# Fitting a minibinder to an Erysipelotrichaceae protein

How does a small protein grip a surface that is both oily and charged? The site here mixes methionines and leucines, which favor burial away from water, with arginines, which favor water or a polar partner. The target is a protein from an Erysipelotrichaceae bacterium, annotated as "Transcriptional", and the binder has 79 residues.

Target sequence: MKELIDALQQFLYLNRPSRNTGDLSVGERMVMMALSRHLPIDKKSMLPSELGIHLGLSRSAVTPLLNSLEAKNYLKREVNPHDRRQILIIPFSDKMNFHEKRQHQIEKNLSVLSMEEQKQLLDLIDKLNSYTTETRESNP

Starting binder: QFFFFFYDLEEEIMFRYMQAVEEAKGMSPEEAEQAFNNFAAMVEDAIERVEDEEEKEDLREIRRTLRRMMRDMLRRAQQ

Structure prediction before any mutation:
Amino acid sequence: MKELIDALQQFLYLNRPSRNTGDLSVGERMVMMALSRHLPIDKKSMLPSELGIHLGLSRSAVTPLLNSLEAKNYLKREVNPHDRRQILIIPFSDKMNFHEKRQHQIEKNLSVLSMEEQKQLLDLIDKLNSYTTETRESNP
Amino acid sequence: QFFFFFYDLEEEIMFRYMQAVEEAKGMSPEEAEQAFNNFAAMVEDAIERVEDEEEKEDLREIRRTLRRMMRDMLRRAQQ
């Protein structure tokens, strides 16, 4: 039991997300996270006012972040064709994949297992998840 | 509670910050200040439980940025 718990903890630690976010400041990362969280699949743009509301930032604090992110090719800004007083923030889709790198790393690590071993692992994880779900519903 | 689900504590802190901002919209400035102080204490507790010093320092930078943003928000609300 202890050995298994230690192995699981080590696996999660070795596969944790990279803390190196490249060339973005904290504020810039907050903007991209807000865009990722608040743009559902069928909505592709956000107003600067909406972004400021999500982040608790004034217009004067948001604008330099948008200027920097646009210069770094994380997003573009376009005039709304249906209301030319509005500027739309449009993030580039390849910059919205915050979890894709983590998923690729996990996929690479799992590929050391045979297909049969991967199936067995999936079955075991499904069993554990089902038990946890049943326990939470019985003990709300 | 930050530590039980996954190791991306940076994203969790940033996500919780955005939730705290949303909840504060219906509060008086005094209530919002208390809520932000509670959030800051939770972040401080989470950072102290991290063992890796490089990870701690990255999270402290996030904490400093979020503290500044919350303080500016409270100042605007008092005008």
């Amino acid at each position: 039991m202890k050995e298994l718990i230690d192995a699981l903890q080590q696996f999660l630690y070795l596969n944790r997300p990279s803390r190196n976010t490249g060339d973005l400041s904290v504020g810039e990362r907050m903007v991209m996270m807000a865009l990722s969280r608040h743009l559902p699949i069928d909505k592709k743009s956000m107003l600067p006012s909406e972004l400021g509301i999500h982040l608790g930032l004034s217009r004067s604090a948001v604008t330099p972040l948008l200027n920097s992110l646009e210069a770094k090719n994380y997003l573009k800004r376009e005039v709304n064709p249906h209301d030319r007083r509005q500027i739309l923030i449009i993030p580039f889709s390849d910059k919205m994949n915050f979890h894709e790198k983590r998923q690729h790393q996990i996929e690479k690590n799992l590929s050391v297992l045979s297909m049969e071993e991967q199936k067995q692992l999936l079955d075991l994880i499904d069993k554990l998840n089902s038990y946890t779900t049943e326990t939470r519903e019985s003990n709300p | 509670q930050f530590f039980f689900f996954f190791y991306d504590l940076e994203e969790e802190i940033m996500f919780r910050y955005m939730q705290a901002v949303e909840e504060a919209k219906g509060m008086s400035p005094e209530e919002a200040e208390q809520a932000f102080n509670n959030f800051a204490a939770m972040v401080e507790d989470a950072i102290e439980r991290v063992e890796d010093e490089e990870e701690k320092e990255d999270l402290r930078e996030i904490r400093r940025t979020l503290r500044r943003m919350m303080r500016d928000m409270l100042r605007r609300a008092q005008q």

Every structure here, and every gain, loss or lack of change, is a computed estimate rather than a measurement. Each variant is built on and compared with the baseline, the best design so far.

## Aspartate 8 to tryptophan, arginine 76 to threonine

Binder Asp8 rests on target Pro17, while binder Arg76 hydrogen-bonds to the backbone of target Gly56 and lies against Leu57 and Ser58. What follows from enlarging one and shortening the other?

The pair is predicted to impair binding. Trp8 still meets Pro17, but Thr76 has no lasting contact, perhaps for lack of reach.

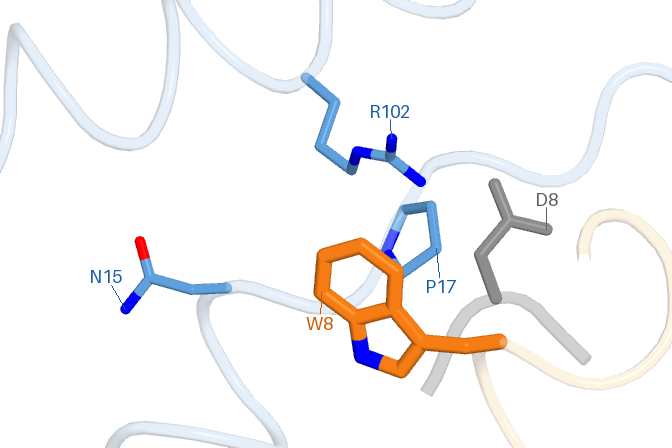
Aspartate 8 to tryptophan near target Asn15, Pro17 and Arg102, with the old side chain gray, the new one orange and target residues blue. In every panel, a dashed line is a polar contact in that particular model; only those that persist from model to model count as bonds in the text.

## Methionine 69 to valine, arginine 76 to glutamine

Binder Met69 touches target Leu57, beside Arg76's hydrogen bond to Gly56. How do two shorter side chains fare?

Predicted affinity stays about level, and the baseline stands. Gln76 loses contact, Val69 meets Gly56, and the binder shifts. Its Phe5, Phe6 and Tyr7 gain contacts with target Ile106, His99 and Met33 respectively, possibly offsetting losses along its third helix.

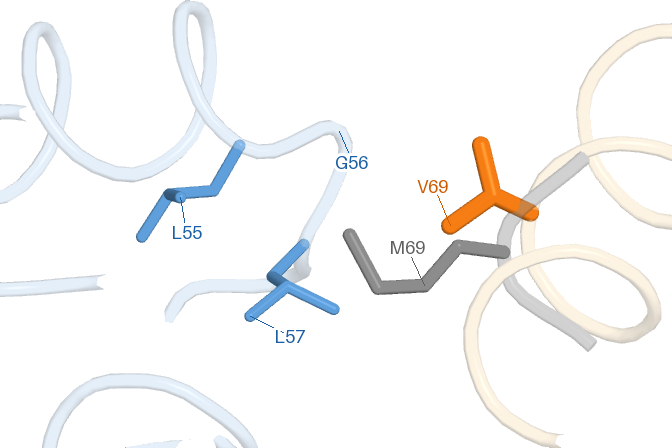
Methionine 69 to valine near target Leu55, Gly56 and Leu57, with the old binder laid onto the new pose.

## Glutamate 55 to arginine, arginine 76 to lysine

Binder Glu55 leans on target Arg19, and Arg76 bonds to target Gly56. What if the first reverses its charge while the second stays positive?

These swaps are expected to hurt. The pose moves, Arg55 finds no steady partner, and Lys76 only grazes target Ser58. Repulsion from Arg19 and the missing hydrogen bond could both contribute.

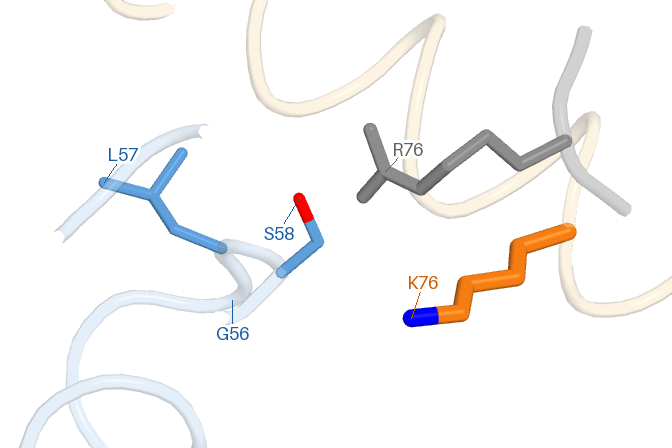
Arginine 76 to lysine near target Gly56, Leu57 and Ser58.

## Glutamate 11 to aspartate, arginine 76 to asparagine

Binder Glu11 only brushes target Met33, Phe98 and His99, whereas Arg76 holds the Gly56 backbone. Do compact polar replacements suit them?

Predicted affinity decreases. Asp11 settles against Met33, but Asn76 is disengaged, and binder Tyr17 and Glu61 lose packing on target Leu55 and Val26. These losses may outweigh the gain.

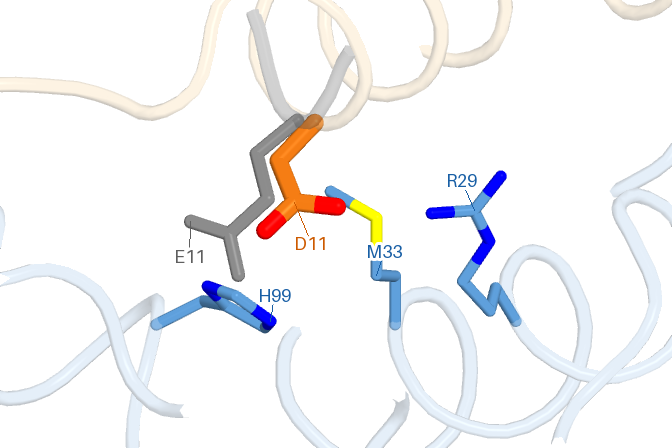
Glutamate 11 to aspartate near target Arg29, Met33 and His99, with the old binder laid onto the new pose.

## Tyrosine 7 to histidine, glutamate 54 to leucine

Binder Tyr7 lies against target Leu12, Tyr13 and Arg16; binder Glu54 has no regular partner. What do a smaller ring and one less charge do?

They are predicted to impair binding severely. No reliable pose emerges, so contacts cannot show which swap is responsible.

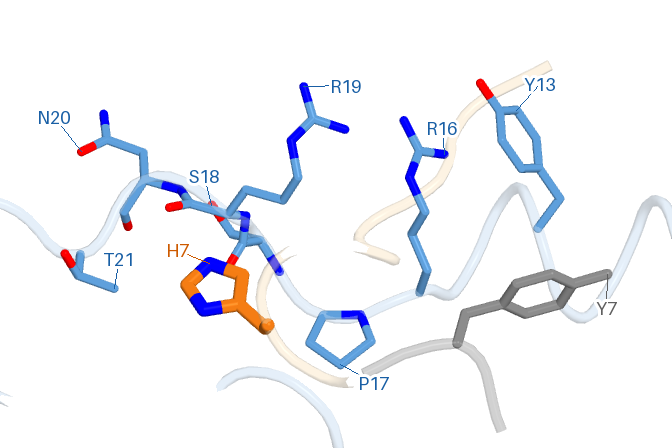
Tyrosine 7 to histidine near target Tyr13, Arg16 and Pro17, with the variant laid onto the earlier pose.

## Glutamate 54 to tryptophan, arginine 76 to histidine

Can rings replace the binder's unpartnered Glu54 and its Arg76, which reaches target Gly56, Leu57 and Ser58?

The combination is expected to hurt. Neither ring engages the target steadily, and binder Met18 leaves target Leu55. Contacts seem to be surrendered with nothing in return.

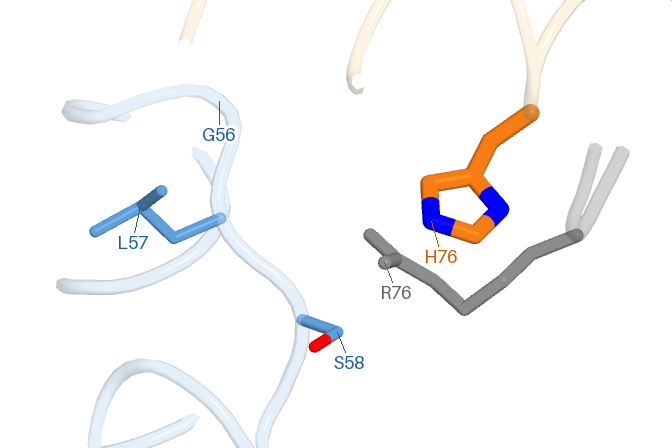
Arginine 76 to histidine near target Gly56, Leu57 and Ser58.

## Aspartate 8 to threonine, methionine 18 to leucine

Binder Asp8 touches target Pro17, and binder Met18 sits among target Met33, Ala34 and Leu55. How do branched side chains fit here?

Predicted affinity increases, making this the baseline. Leu18 keeps those partners and adds target Met30 and Arg37, while Thr8 moves to target Arg19. Binder Glu11 gains a salt bridge to target Arg102. Leucine may fill the oily patch better, though the two swaps share the credit.

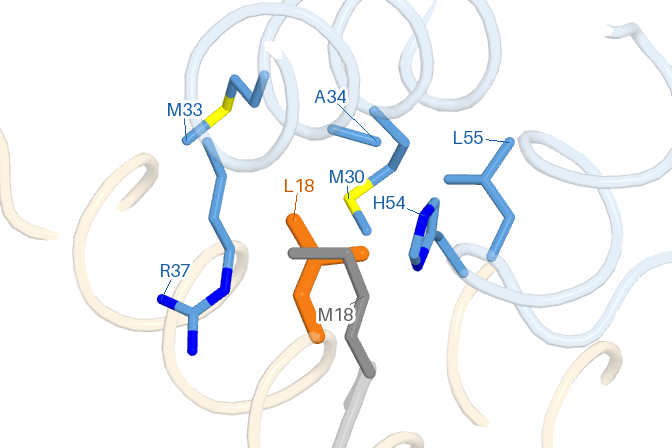
Methionine 18 to leucine among target Met30, Met33, Ala34, Arg37 and Leu55.

## Phenylalanine 15 to leucine

Binder Phe15 now presses on target Met33. What happens without its aromatic ring?

The swap is predicted to improve binding and is carried forward. Leu15 touches the same methionine, and binder Glu54 loses a salt bridge to target Arg19, so contacts do not explain the gain. The smaller side chain may simply fit more comfortably.

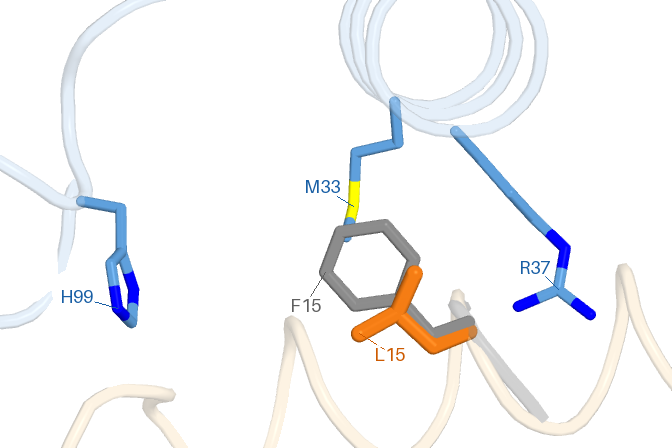
Phenylalanine 15 to leucine near target Met33, Arg37 and His99.

## Glutamate 11 to phenylalanine, leucine 18 to serine

Binder Glu11 touches target Met33 and pairs with Arg102, while Leu18 occupies the patch between target Met30 and Leu55. What if the polar position turns oily and the oily one polar?

Predicted affinity decreases sharply, and the pose becomes uncertain. Removing either the salt bridge or the nonpolar packing could be costly.

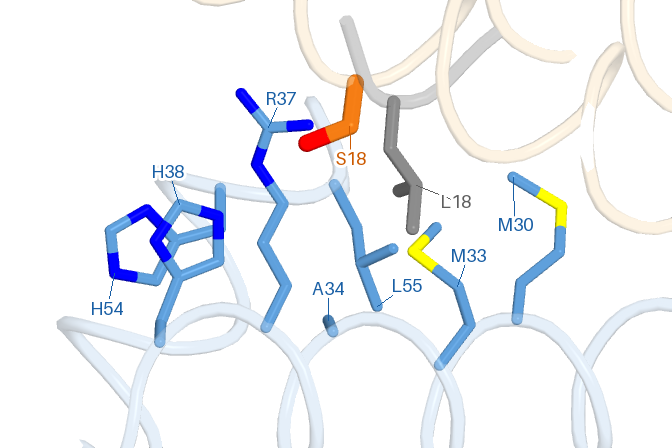
Leucine 18 to serine near target Met30, Met33, Ala34 and Leu55.

## Glutamate 22 to phenylalanine

Binder Glu22 makes only glancing contact with target His38 and His54. How does a ring fare beside them?

It is expected to hurt greatly, leaving no dependable pose. Such faint contacts do not explain the result, although the acid may matter near the target's positive Arg37.

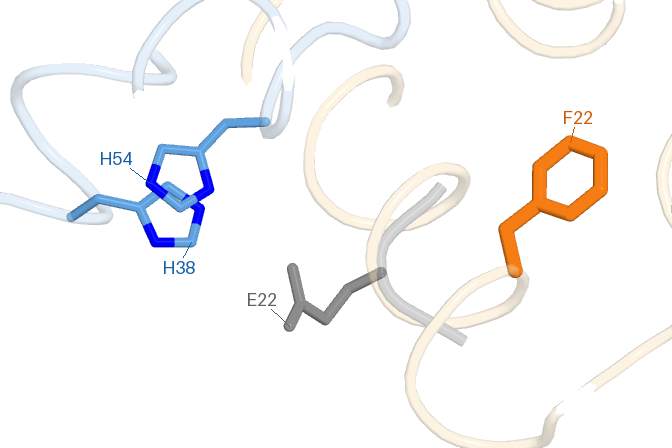
Glutamate 22 to phenylalanine near target His38 and His54, with the variant laid onto the earlier pose.

## Lysine 25 to glycine, methionine 73 to serine

Binder Lys25 rests on target Ile53, and binder Met73 on target Gly56. What does trimming both do?

The predicted result is much weaker binding. Neither replacement holds a contact, and binder Leu18 slips off target Leu55. Lost reach is a plausible cause, and glycine may also loosen the first helix.

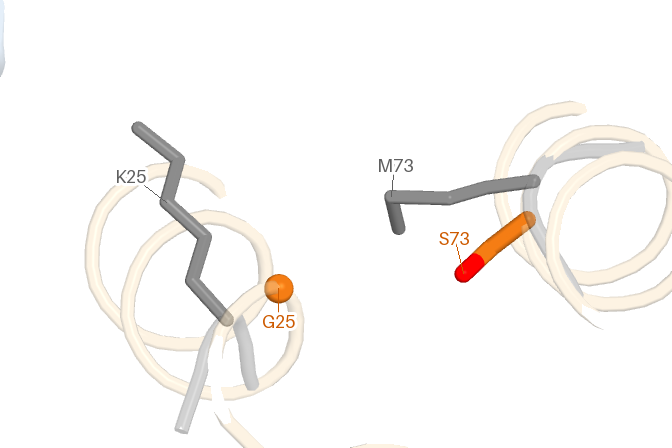
Methionine 73 to serine and lysine 25 to glycine, with the old binder laid onto the new pose and no target residue close enough to draw.

## Tyrosine 17 to phenylalanine

Binder Tyr17 lies on target Met30 and hydrogen-bonds to the Leu55 backbone. Does its hydroxyl matter?

Removing it is predicted to impair binding. Phe17 keeps the Met30 contact but cannot form the hydrogen bond, which likely accounts for the decline.

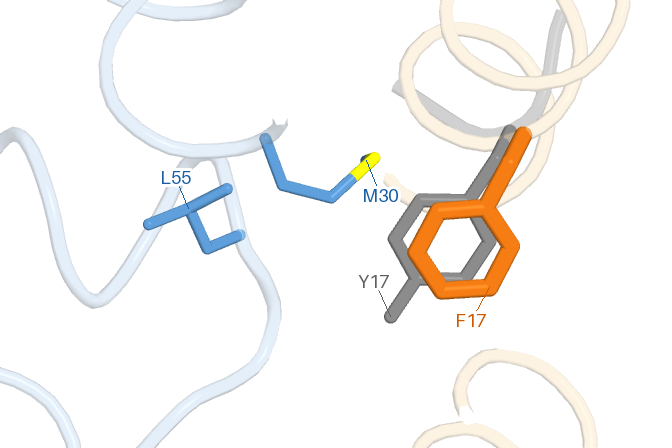
Tyrosine 17 to phenylalanine near target Met30 and Leu55.

## Phenylalanine 5 to leucine, glutamine 19 to isoleucine

Binder Phe5 touches target Phe11, Leu12, Asn15 and Ile106, and binder Gln19 hydrogen-bonds to target Arg37. Are aliphatic side chains suitable at both?

Predicted affinity falls steeply. Leu5 retains only Leu12 and Ile106, Ile19 touches Arg37 without bonding, and binder Leu15 leaves target Met33. This variant alone cannot divide the blame.

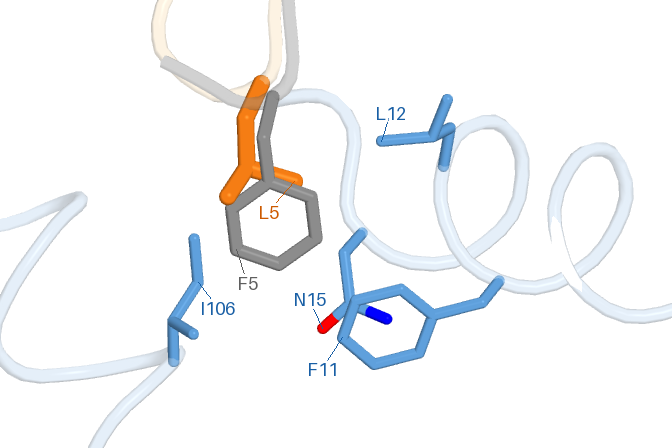
Phenylalanine 5 to leucine near target Phe11, Leu12, Asn15 and Ile106.

## Phenylalanine 6 to leucine, glutamate 22 to alanine

Binder Phe6 contacts target His99 and Ile106, and its backbone bonds to Arg102. Binder Glu22 skims target His38 and His54. What if both shrink?

The pair is expected to hurt badly, and no trustworthy pose results. Both variants lacking Glu22 fare this way, hinting that the acid matters, though the Phe6 swap may contribute here.

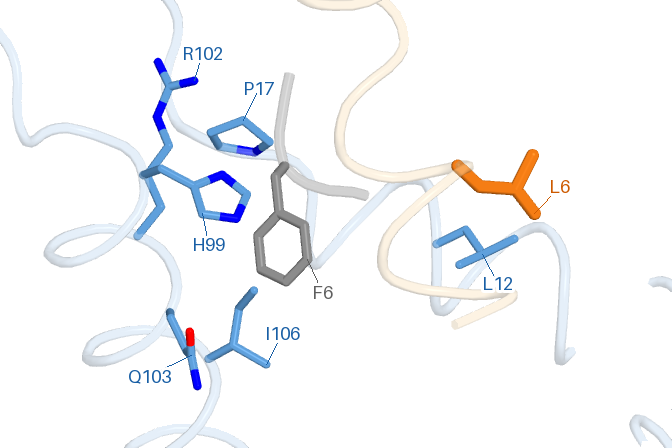
Phenylalanine 6 to leucine near target His99, Arg102 and Ile106, with the variant laid onto the earlier pose.

## Lysine 25 to arginine, methionine 69 to tryptophan

Binder Lys25 touches target Ile53, and binder Met69 touches target Leu57. How does extra bulk affect them?

It is expected to help, and this variant becomes the baseline. Arg25 adds a hydrogen bond to the Ile53 backbone, while Trp69 spreads across target Gly27, Met30, Leu55 and Leu57. Binder Glu22 also gains a salt bridge to target Arg37. Broader burial and new polar bonds may both contribute; neither swap is tested alone.

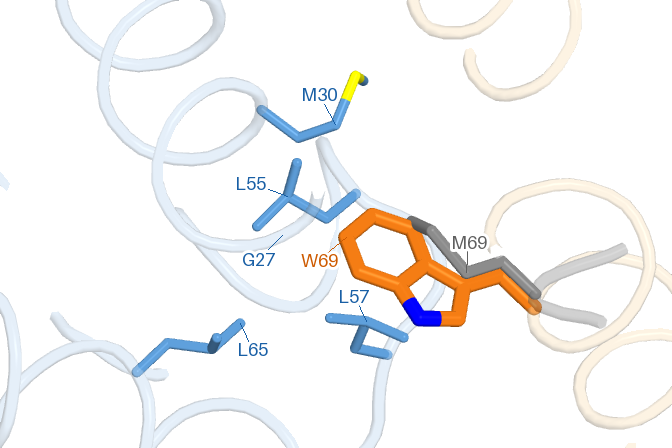
Methionine 69 to tryptophan near target Gly27, Met30, Leu55 and Leu57.

## Tyrosine 17 to asparagine

Binder Tyr17 packs against target Met30 and Leu55 and bonds to the latter's backbone. Can a small hydrogen-bonding side chain do the job?

Predicted affinity decreases greatly. Asn17 makes no steady contact, and binder Trp69 loses target Leu55. Together with the milder phenylalanine result, this suggests that ring and hydroxyl both count.

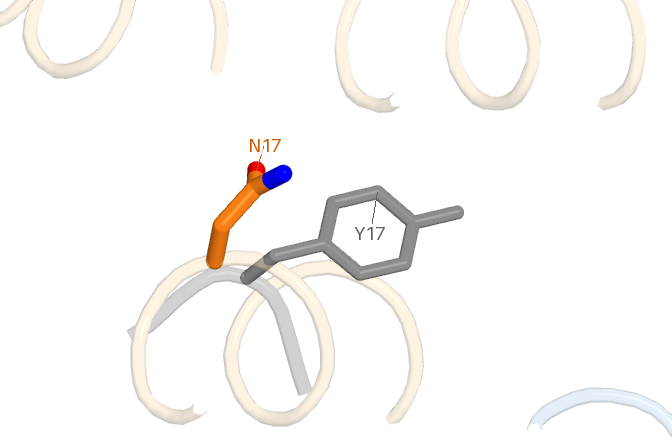
Tyrosine 17 to asparagine, with the old binder laid onto the new pose and no target residue close enough to draw.

## Phenylalanine 5 to leucine

In the present baseline, binder Phe5 touches target Asn15 and Ile106. What does leucine do here by itself?

Predicted binding hardly changes, and the baseline is kept. Leu5 preserves both contacts. This points toward the Gln19 swap as the cause of the earlier paired loss, though the baseline has since changed.

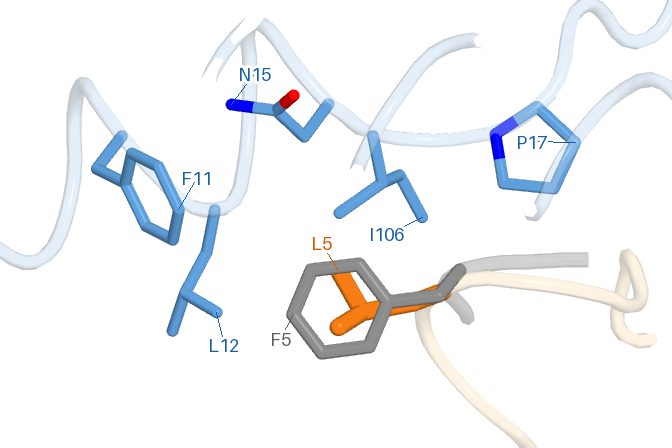
Phenylalanine 5 to leucine near target Leu12, Asn15 and Ile106.

## What this target wants from a binder

The best design carries Thr8, Leu15, Leu18, Arg25 and Trp69. Its interface is confidently modelled, and it is predicted to bind far better than the start.

Final binder: QFFFFFYTLEEEIMLRYLQAVEEARGMSPEEAEQAFNNFAAMVEDAIERVEDEEEKEDLREIRRTLRRWMRDMLRRAQQ

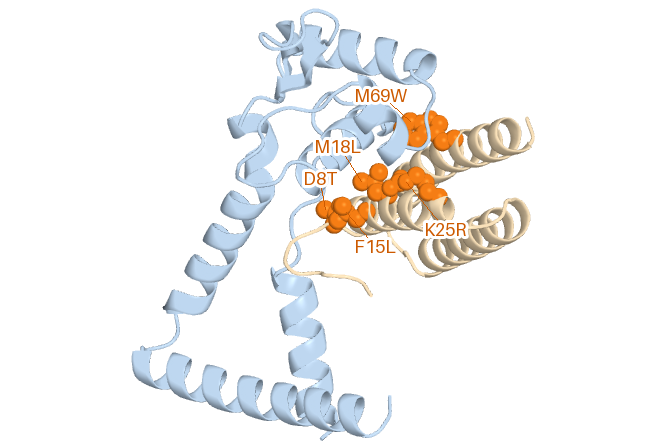
The final complex, with the target pale blue, the binder pale orange and the side chains changed from the start as orange spheres.

The predictions favor nonpolar cover over the target's Met30, Met33, Leu55 and Leu57, supplied by binder Met14, Leu15, Tyr17, Leu18, Leu66 and Trp69. Fit seems to matter more than size, since leucine beats phenylalanine at 15 while the best design has tryptophan at 69.

Around that patch, they favor long side chains that hydrogen-bond to the target's backbone: binder Tyr17 to Leu55, Arg25 to Ile53 and Arg76 to Gly56. The evidence is clearest for Tyr17; Arg76 changes only in pairs, one of them neutral. Binder acids answer the target's arginines, with Glu11 facing Arg102, Glu22 facing Arg37, and Glu10, Asp52 and Asp58 facing Arg19.

The predictions argue against replacing Tyr17 or Glu22 and, less directly, against tiny side chains at binder positions 18, 25 and 73 or an oily one at 19.